The starting design is a 115-residue nanobody (VHH) set against a mostly helical surface of its target, a DUF86 domain-containing protein from Gammaproteobacteria. All structures and binding effects described here are computed predictions, and none is measured.

Target sequence: MTDTGITLYLSEVTRHIDEYIHELDELSQIDSLNSRDYRAAERLLQLMTEVCIGLSKHWLKQHKSSTSSNAYQTFSELTNLGFLSEAELLSWRKIIGLRNALVHDYLNIDQSIVKTVIKKQHYITMHVFSIKAITELKKDS

Starting binder: QVQLQESGGGLVQPGGSLRLSCAASGSISSLDAVGWYRQPPGKQREWVATIIKDGKTIYADSVKGRFAISRDNAKNTVYLQMNDLKPEDTAVYYCNAILGGTQSWGQGTQVTVSS

Here is the predicted structure of the unmutated complex.
Amino acid sequence: MTDTGITLYLSEVTRHIDEYIHELDELSQIDSLNSRDYRAAERLLQLMTEVCIGLSKHWLKQHKSSTSSNAYQTFSELTNLGFLSEAELLSWRKIIGLRNALVHDYLNIDQSIVKTVIKKQHYITMHVFSIKAITELKKDS
Amino acid sequence: QVQLQESGGGLVQPGGSLRLSCAASGSISSLDAVGWYRQPPGKQREWVATIIKDGKTIYADSVKGRFAISRDNAKNTVYLQMNDLKPEDTAVYYCNAILGGTQSWGQGTQVTVSS
Repeated sequence: MTDTGITLYLSEVTRHIDEYIHELDELSQIDSLNSRDYRAAERLLQLMTEVCIGLSKHWLKQHKSSTSSNAYQTFSELTNLGFLSEAELLSWRKIIGLRNALVHDYLNIDQSIVKTVIKKQHYITMHVFSIKAITELKKDS
Repeated sequence: QVQLQESGGGLVQPGGSLRLSCAASGSISSLDAVGWYRQPPGKQREWVATIIKDGKTIYADSVKGRFAISRDNAKNTVYLQMNDLKPEDTAVYYCNAILGGTQSWGQGTQVTVSS
């Protein structure tokens, strides 16, 4: 990706992250989520996870010539390089697991898991990761 | 479980400055990230600034150049220096800490920018 390409990508991703976090925060303030709220939450969590996965692949590419075969392996390799702690990697295993369920097993999504992520604001971990990744990518662009 | 306590809020005129403090009950140097968030009246909480474990700082566009986040590991405190304050900076400011995917929030401190 060229310097202009990475700069444009990071600008667009930052705008999307800001929108997703804002909407997730709105949902976290709702006392009792209805079915529309759950569908919105699921989509936003999926989108936020996909953004983080994309950032992780760009980040890893700056430090290795080969791309990883799956999302979890990309985060594992960032951990091996010292960019993430083992505790952070364990959190990402759960986050990616939820994304896989949202994408591949939509009818069997346990809404209690989605409710917990929203009400406990566990999505902030995704925001912090995105900030770290964007900072590293800007440093080298 | 890290406990966080914000302080330093208050009433200030437009163009003024305030420094917020976030004191942690545990070692702040072990935290993966510490961030400031704010909730303006009648609006959603929004991200303001973050300092990560290696000391790098990142800011929301709305505060770049006016706010500075910093950390004093010896005092277990993260600061938010707020300069050139504007009425739209009026909000309850919250400190958030991340350790191993687990987050902790403070109780918030009110900042009011009014003439």

Numbering runs sequentially along each chain, without an antibody scheme. The binder's Ala33 (CDR1), Trp47 (framework), Ile52 and Ile58 (CDR2) and Ile98 (CDR3) lie along target His127, Val128, Ile131 and Lys132. Nearby, binder Arg45, Gln103 and Trp105 hydrogen-bond to target Gln121, a loop residue. Each candidate is compared with the parent, meaning the best design so far.

## Candidate 1: Gln103→Tyr

In CDR3, Gln103 hydrogen-bonds to the backbone of target Lys120 and Gln121 and rests against Gln121 and Ile124. When Gln103→Tyr is modeled, the complex is destabilized. No reliable pose emerges, but the aromatic ring may be too bulky for this spot.

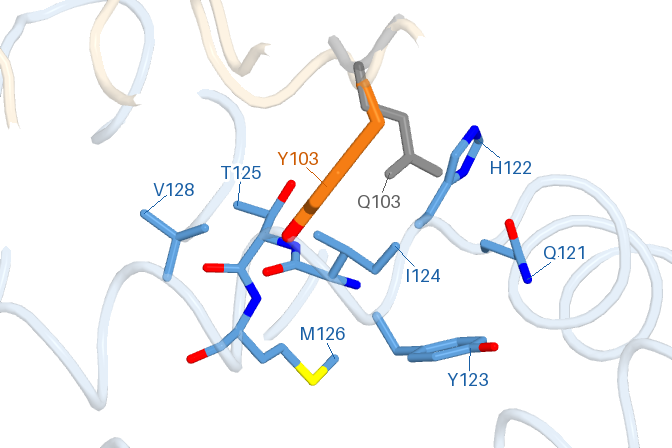
Gln103→Tyr laid onto the parent's pose near target Gln121 and Ile124, with the old side chain gray, the new one orange and target residues blue. Throughout, dashed lines are the polar contacts of just the one model drawn; the description keeps to bonds found in a majority of the models.

## Candidate 2: Asp32→Arg

Asp32 in CDR1 touches target Glu88, bringing negative charges together. The Asp32→Arg variant is predicted to lose affinity. Reversing the charge looks attractive on paper, yet the binder's placement becomes uncertain, leaving no contacts to explain the loss.

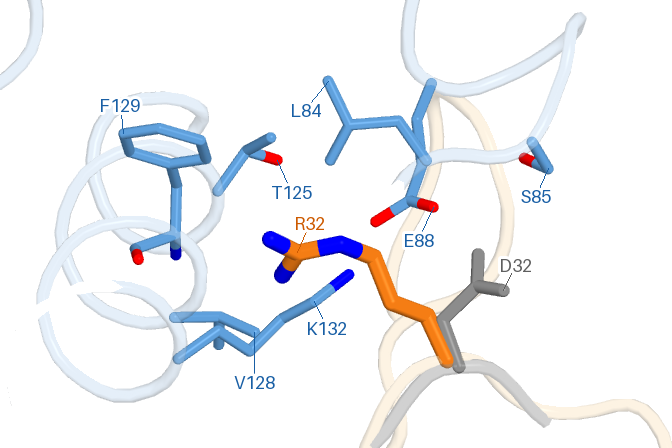
Asp32→Arg laid onto the parent's pose, with target Ser85, Glu88 and Lys132.

## Candidate 3: Lys56→Arg

Lys56 in CDR2 lies against target Thr135, close to the similarly charged Lys139. For Lys56→Arg, the predicted outcome is a loss of affinity. The new contacts are unresolved, though arginine would keep the positive charge near Lys139 while adding bulk.

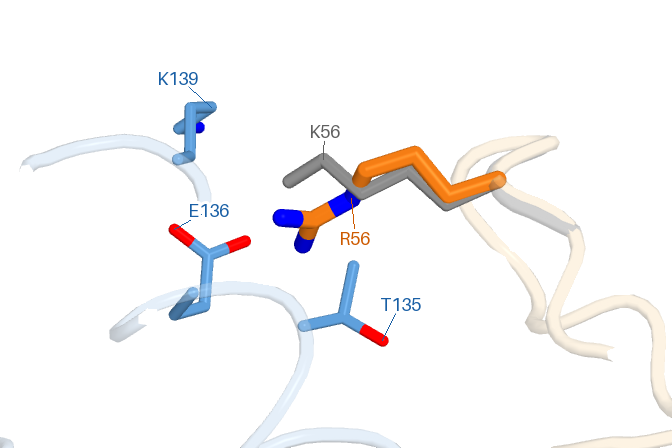
Lys56→Arg laid onto the parent's pose, with target Thr135, Glu136 and Lys139.

## Candidate 4: Ala33→Lys

The methyl group of Ala33 in CDR1 meets target Val128. Following Ala33→Lys, the binder is expected to bind more weakly, and it has no well-defined position on the target. A long, charged side chain probably fits poorly into this small nonpolar contact.

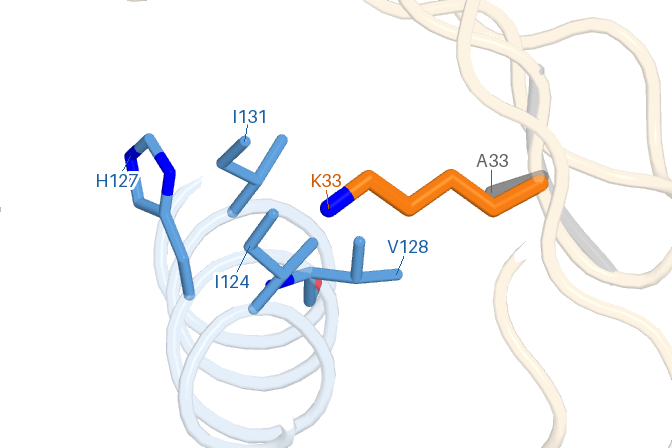
Ala33→Lys laid onto the parent's pose, with target Ile124, Val128 and Ile131.

## Candidate 5: Ile52→Arg

Ile52 in CDR2 leans on target Lys132. One would expect the Ile52→Arg variant to bind more weakly than the parent. Its modeled pose is unreliable, but trading a hydrophobic contact for a positive charge beside a lysine is a plausible cause.

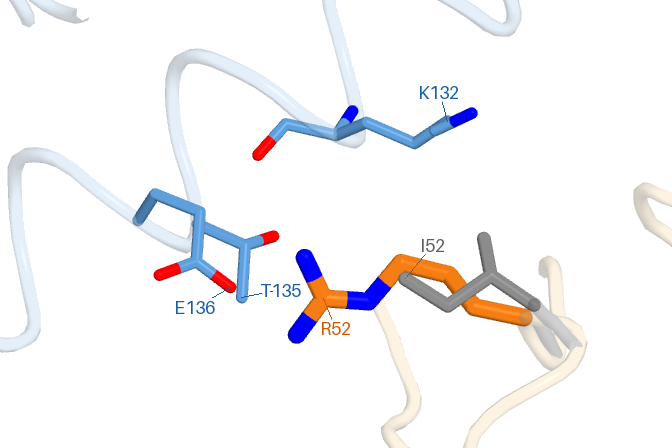
Ile52→Arg laid onto the parent's pose, with target Lys132, Thr135 and Glu136.

## Candidate 6: Asp32→Gln

This mutation puts a neutral amide in place of the binder's acid beside target Glu88. Modeling Asp32→Gln gives a less stable complex of uncertain geometry. Removing the apparent repulsion does not seem sufficient to help.

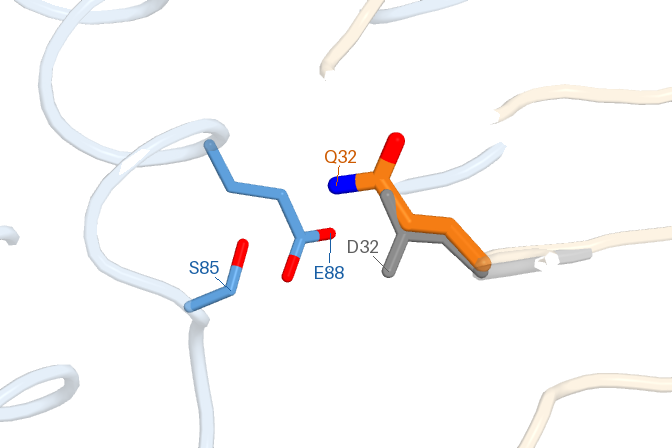
Asp32→Gln laid onto the parent's pose, with target Ser85 and Glu88.

## Candidate 7: Asp32→Val

Here the same aspartate, next to target Glu88, gives way to a branched, nonpolar side chain. The Asp32→Val variant loses predicted affinity and cannot be placed reliably. Since positive, polar and nonpolar replacements all fare worse, aspartate may support the shape of CDR1, although the contacts do not show this. The starting design remains the parent.

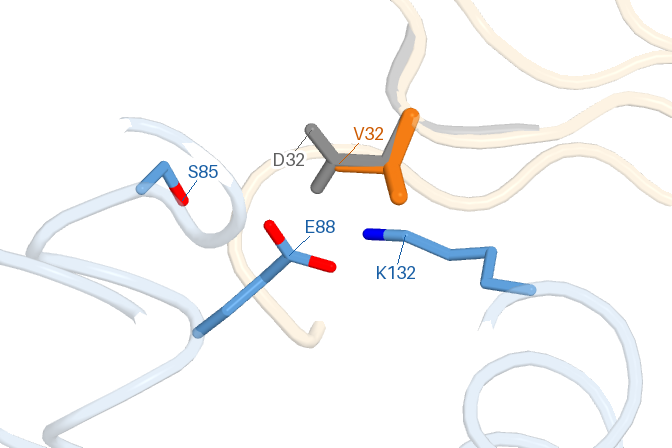
Asp32→Val laid onto the parent's pose, with target Ser85, Glu88 and Lys132.

## Candidate 8: Ile58→Lys

Ile58 in CDR2 makes a hydrophobic contact with target Ile131. The prediction for Ile58→Lys is a gain of affinity, and this candidate becomes the parent.

Lys58 still lies against Ile131 and adds a salt bridge to target Asp18. Lysine probably suits the site because its hydrocarbon stem preserves the packing while its charged tip reaches the acid. Elsewhere, binder Ile52 picks up Ile131, binder Asp32 loses touch with target Glu88, and the backbone of binder Gly101 gives up a hydrogen bond to target Thr125.

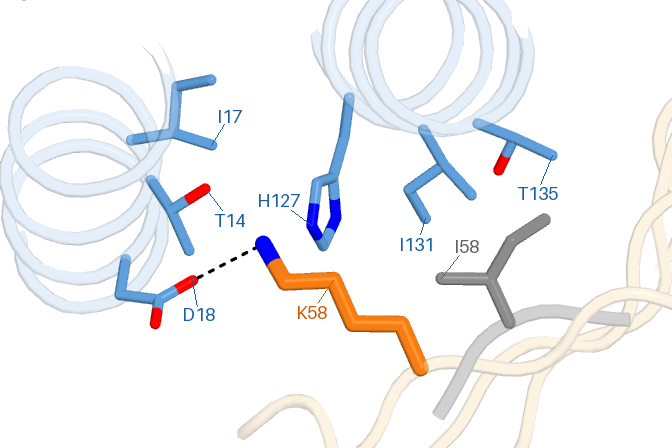
Ile58→Lys with target Asp18, His127 and Ile131.

## Candidate 9: Thr50→Ser

In the new parent, Thr50 of CDR2 also sits against target Ile131. Following Thr50→Ser, computed binding is far weaker, and the pose is no longer dependable. Serine lacks only a methyl group, which suggests that this group either fills space against Ile131 or steadies the binder's own strand.

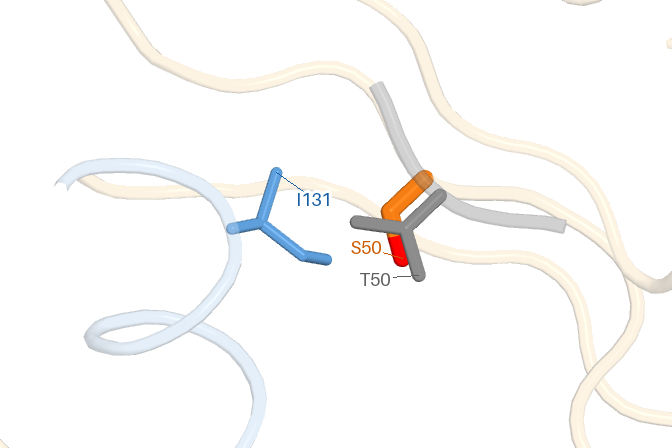
Thr50→Ser with target Ile131.

## Candidate 10: Gln103→Tyr

This mutation now comes on the Lys58 background, where binder Gln103 hydrogen-bonds to the backbone of target Gln121 and touches Ile124. One would expect Gln103→Tyr to bind far more weakly than the parent. Again no trustworthy pose results, and a loss on both backgrounds points to a local problem with the large ring.

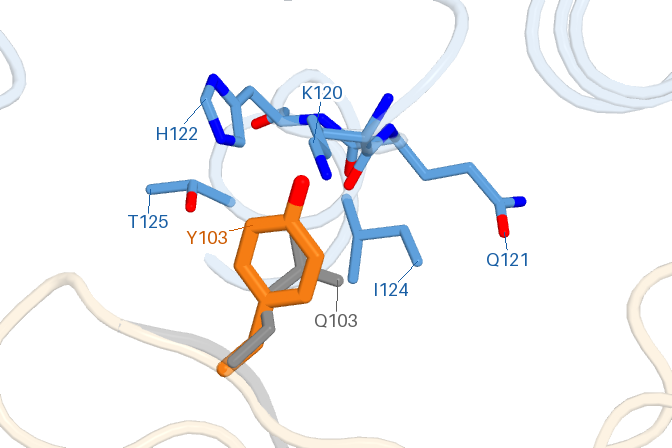
Gln103→Tyr laid onto the parent's pose, with target Lys120, Gln121 and Ile124.

## Candidate 11: Gln103→Pro

Proline replaces the same glutamine, removing the amide that bonds to the backbone of target Gln121. When Gln103→Pro is modeled, the complex is greatly stabilized, and the mutation is carried forward.

Pro103 rests on Gln121, and contacts shift across the interface. In the binder's framework, Gln44 gains a hydrogen bond to the backbone of target Glu26, and the Arg45 backbone gains one to target Gln29. Binder Asp32 returns to target Glu88. In exchange, binder Tyr37 and Trp105 leave target Ile124, and binder Asp54 loses a salt bridge to target Lys139. A compact residue at 103 may let the framework settle more favorably against the target.

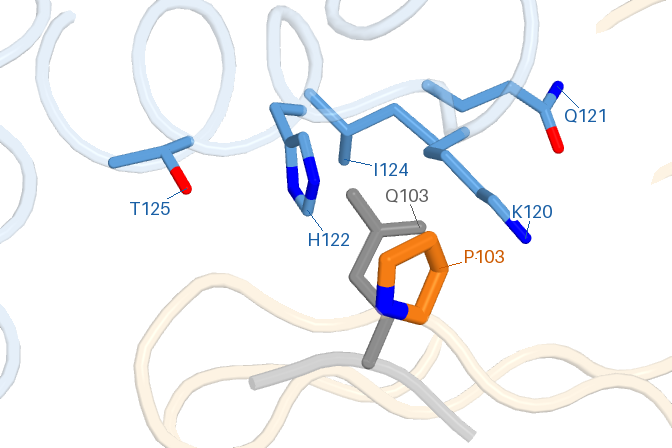
Gln103→Pro with target Lys120, Gln121 and Ile124.

## Candidate 12: Lys56→Ser

In this parent, binder Lys56 contacts target Thr135 and Glu136 and forms a salt bridge with the latter. The predicted outcome of Lys56→Ser is a gain of affinity, making it the new parent.

Ser56 keeps only the Thr135 contact, so the contacts alone do not explain the gain. An exposed salt bridge is often worth little, and serine may avoid both the cost of ordering a long side chain and repulsion from nearby target lysines. That reading also fits the earlier loss with arginine.

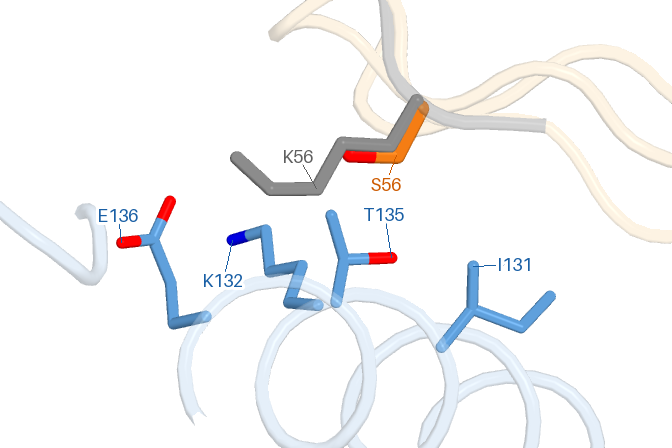
Lys56→Ser with target Lys132, Thr135 and Glu136.

## Candidate 13: Ile52→Leu

Binder Ile52 now nestles among target Val128, Ile131 and Lys132. Following Ile52→Leu, the binder is predicted to bind more weakly, so isoleucine stays. Leucine touches the same residues, and the difference may lie in shape: isoleucine branches closer to the backbone and could fit this surface more snugly.

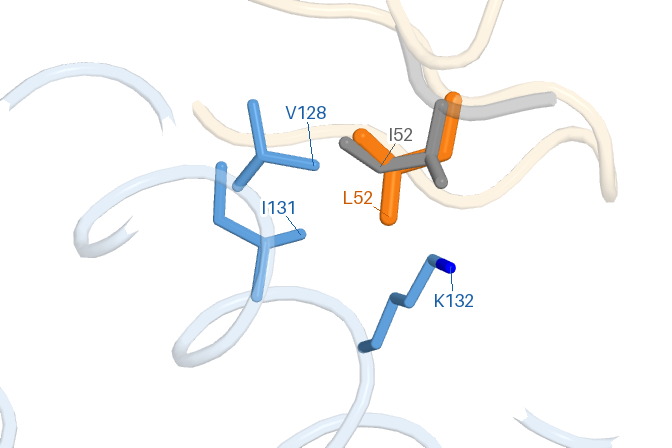
Ile52→Leu with target Val128, Ile131 and Lys132.

## Candidate 14: Gly100→Ala

Gly100 in CDR3 only grazes target Ala87 and Ser91. One would expect Gly100→Ala to bind about as tightly as the parent, which is retained. Alanine makes the same marginal contacts, and the backbone of binder Gly101 regains its hydrogen bond to target Thr125 without evident benefit. The added methyl probably buries too little surface to matter.

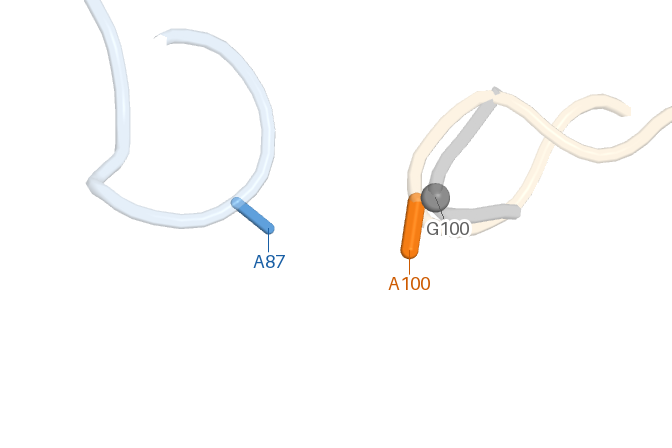
Gly100→Ala with target Ala87.

## Candidate 15: Pro103→Asn

The ring of binder Pro103 lies against target Gln121. When Pro103→Asn is modeled, the complex is about as stable as before, and proline is kept. Asn103 trades that packing for a hydrogen bond to the backbone of target Lys120. Proline's rigidity therefore seems unnecessary. Size fits the series better, as proline and asparagine are both shorter than glutamine, while tyrosine is larger.

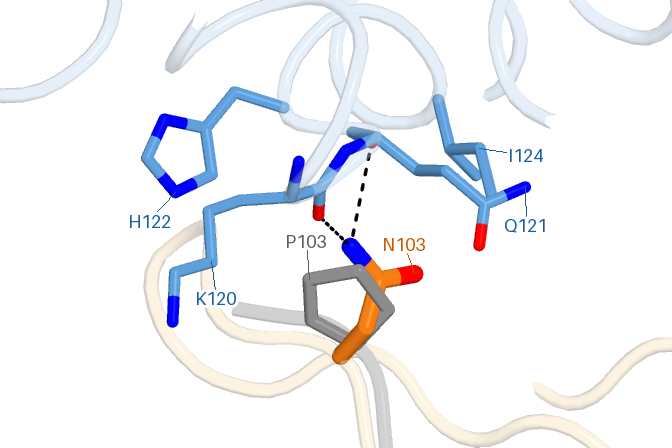
Pro103→Asn with target Lys120, Gln121 and Ile124.

## Candidate 16: Thr102→Gly

Thr102 in CDR3 makes no consistent contact with the target. The Thr102→Gly variant roughly keeps its predicted affinity and is not carried forward. Gly102 brushes target His122, and binder Pro103 gains contact with target Ile124. The threonine side chain appears to contribute little to binding.

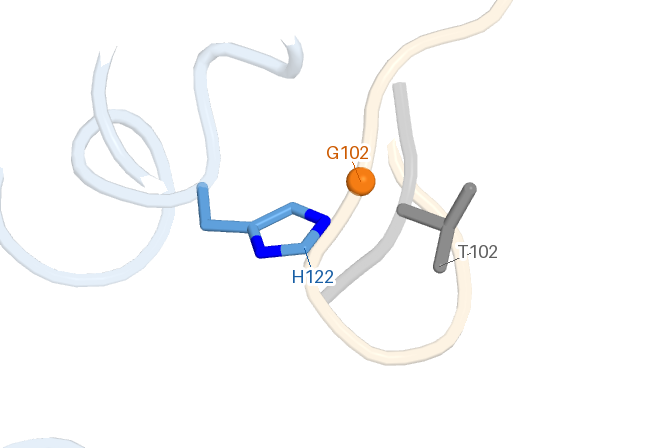
Thr102→Gly with target His122.

## The final design and what the target wants

The best design is candidate 12, which carries Lys56→Ser + Ile58→Lys + Gln103→Pro. It is predicted to bind far better than the starting design, and its interface is modeled with confidence.

Final binder: QVQLQESGGGLVQPGGSLRLSCAASGSISSLDAVGWYRQPPGKQREWVATIIKDGSTKYADSVKGRFAISRDNAKNTVYLQMNDLKPEDTAVYYCNAILGGTPSWGQGTQVTVSS

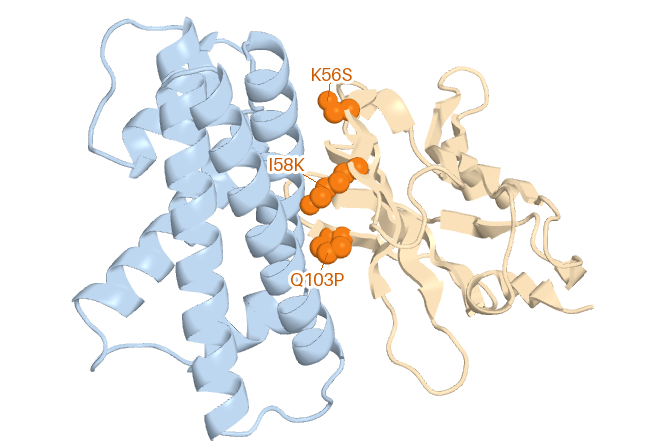
The whole final complex, with the target pale blue, the binder pale orange and the side chains that differ from the start as orange spheres.

The predictions favor a closely fitting, largely nonpolar surface against target Ile124, His127, Val128 and Ile131, supplied by binder Ala33, Trp47, Thr50, Ile52 and Ile98. At 50 and 52, the β-branched residues do better than even their close relatives. Beside this patch, binder position 58 favors lysine, which in the final model covers target Ile131, pairs with Asp18 and hydrogen-bonds to His127.

Compact side chains are favored on either side: serine at binder 56 against target Thr135, and proline or asparagine at binder 103 by target Lys120 and Gln121. The framework adds hydrogen bonds from Gln44, Arg45 and Trp105 to target Glu26, Gln29 and Gln121, respectively, though no mutation tests their worth. Binder positions 100 and 102 tolerate the small changes tried.

The predictions disfavor long, positively charged side chains at binder 33, 52 and 56, and tyrosine at 103. They also favor keeping Asp32 over every replacement tried, despite its closeness to target Glu88.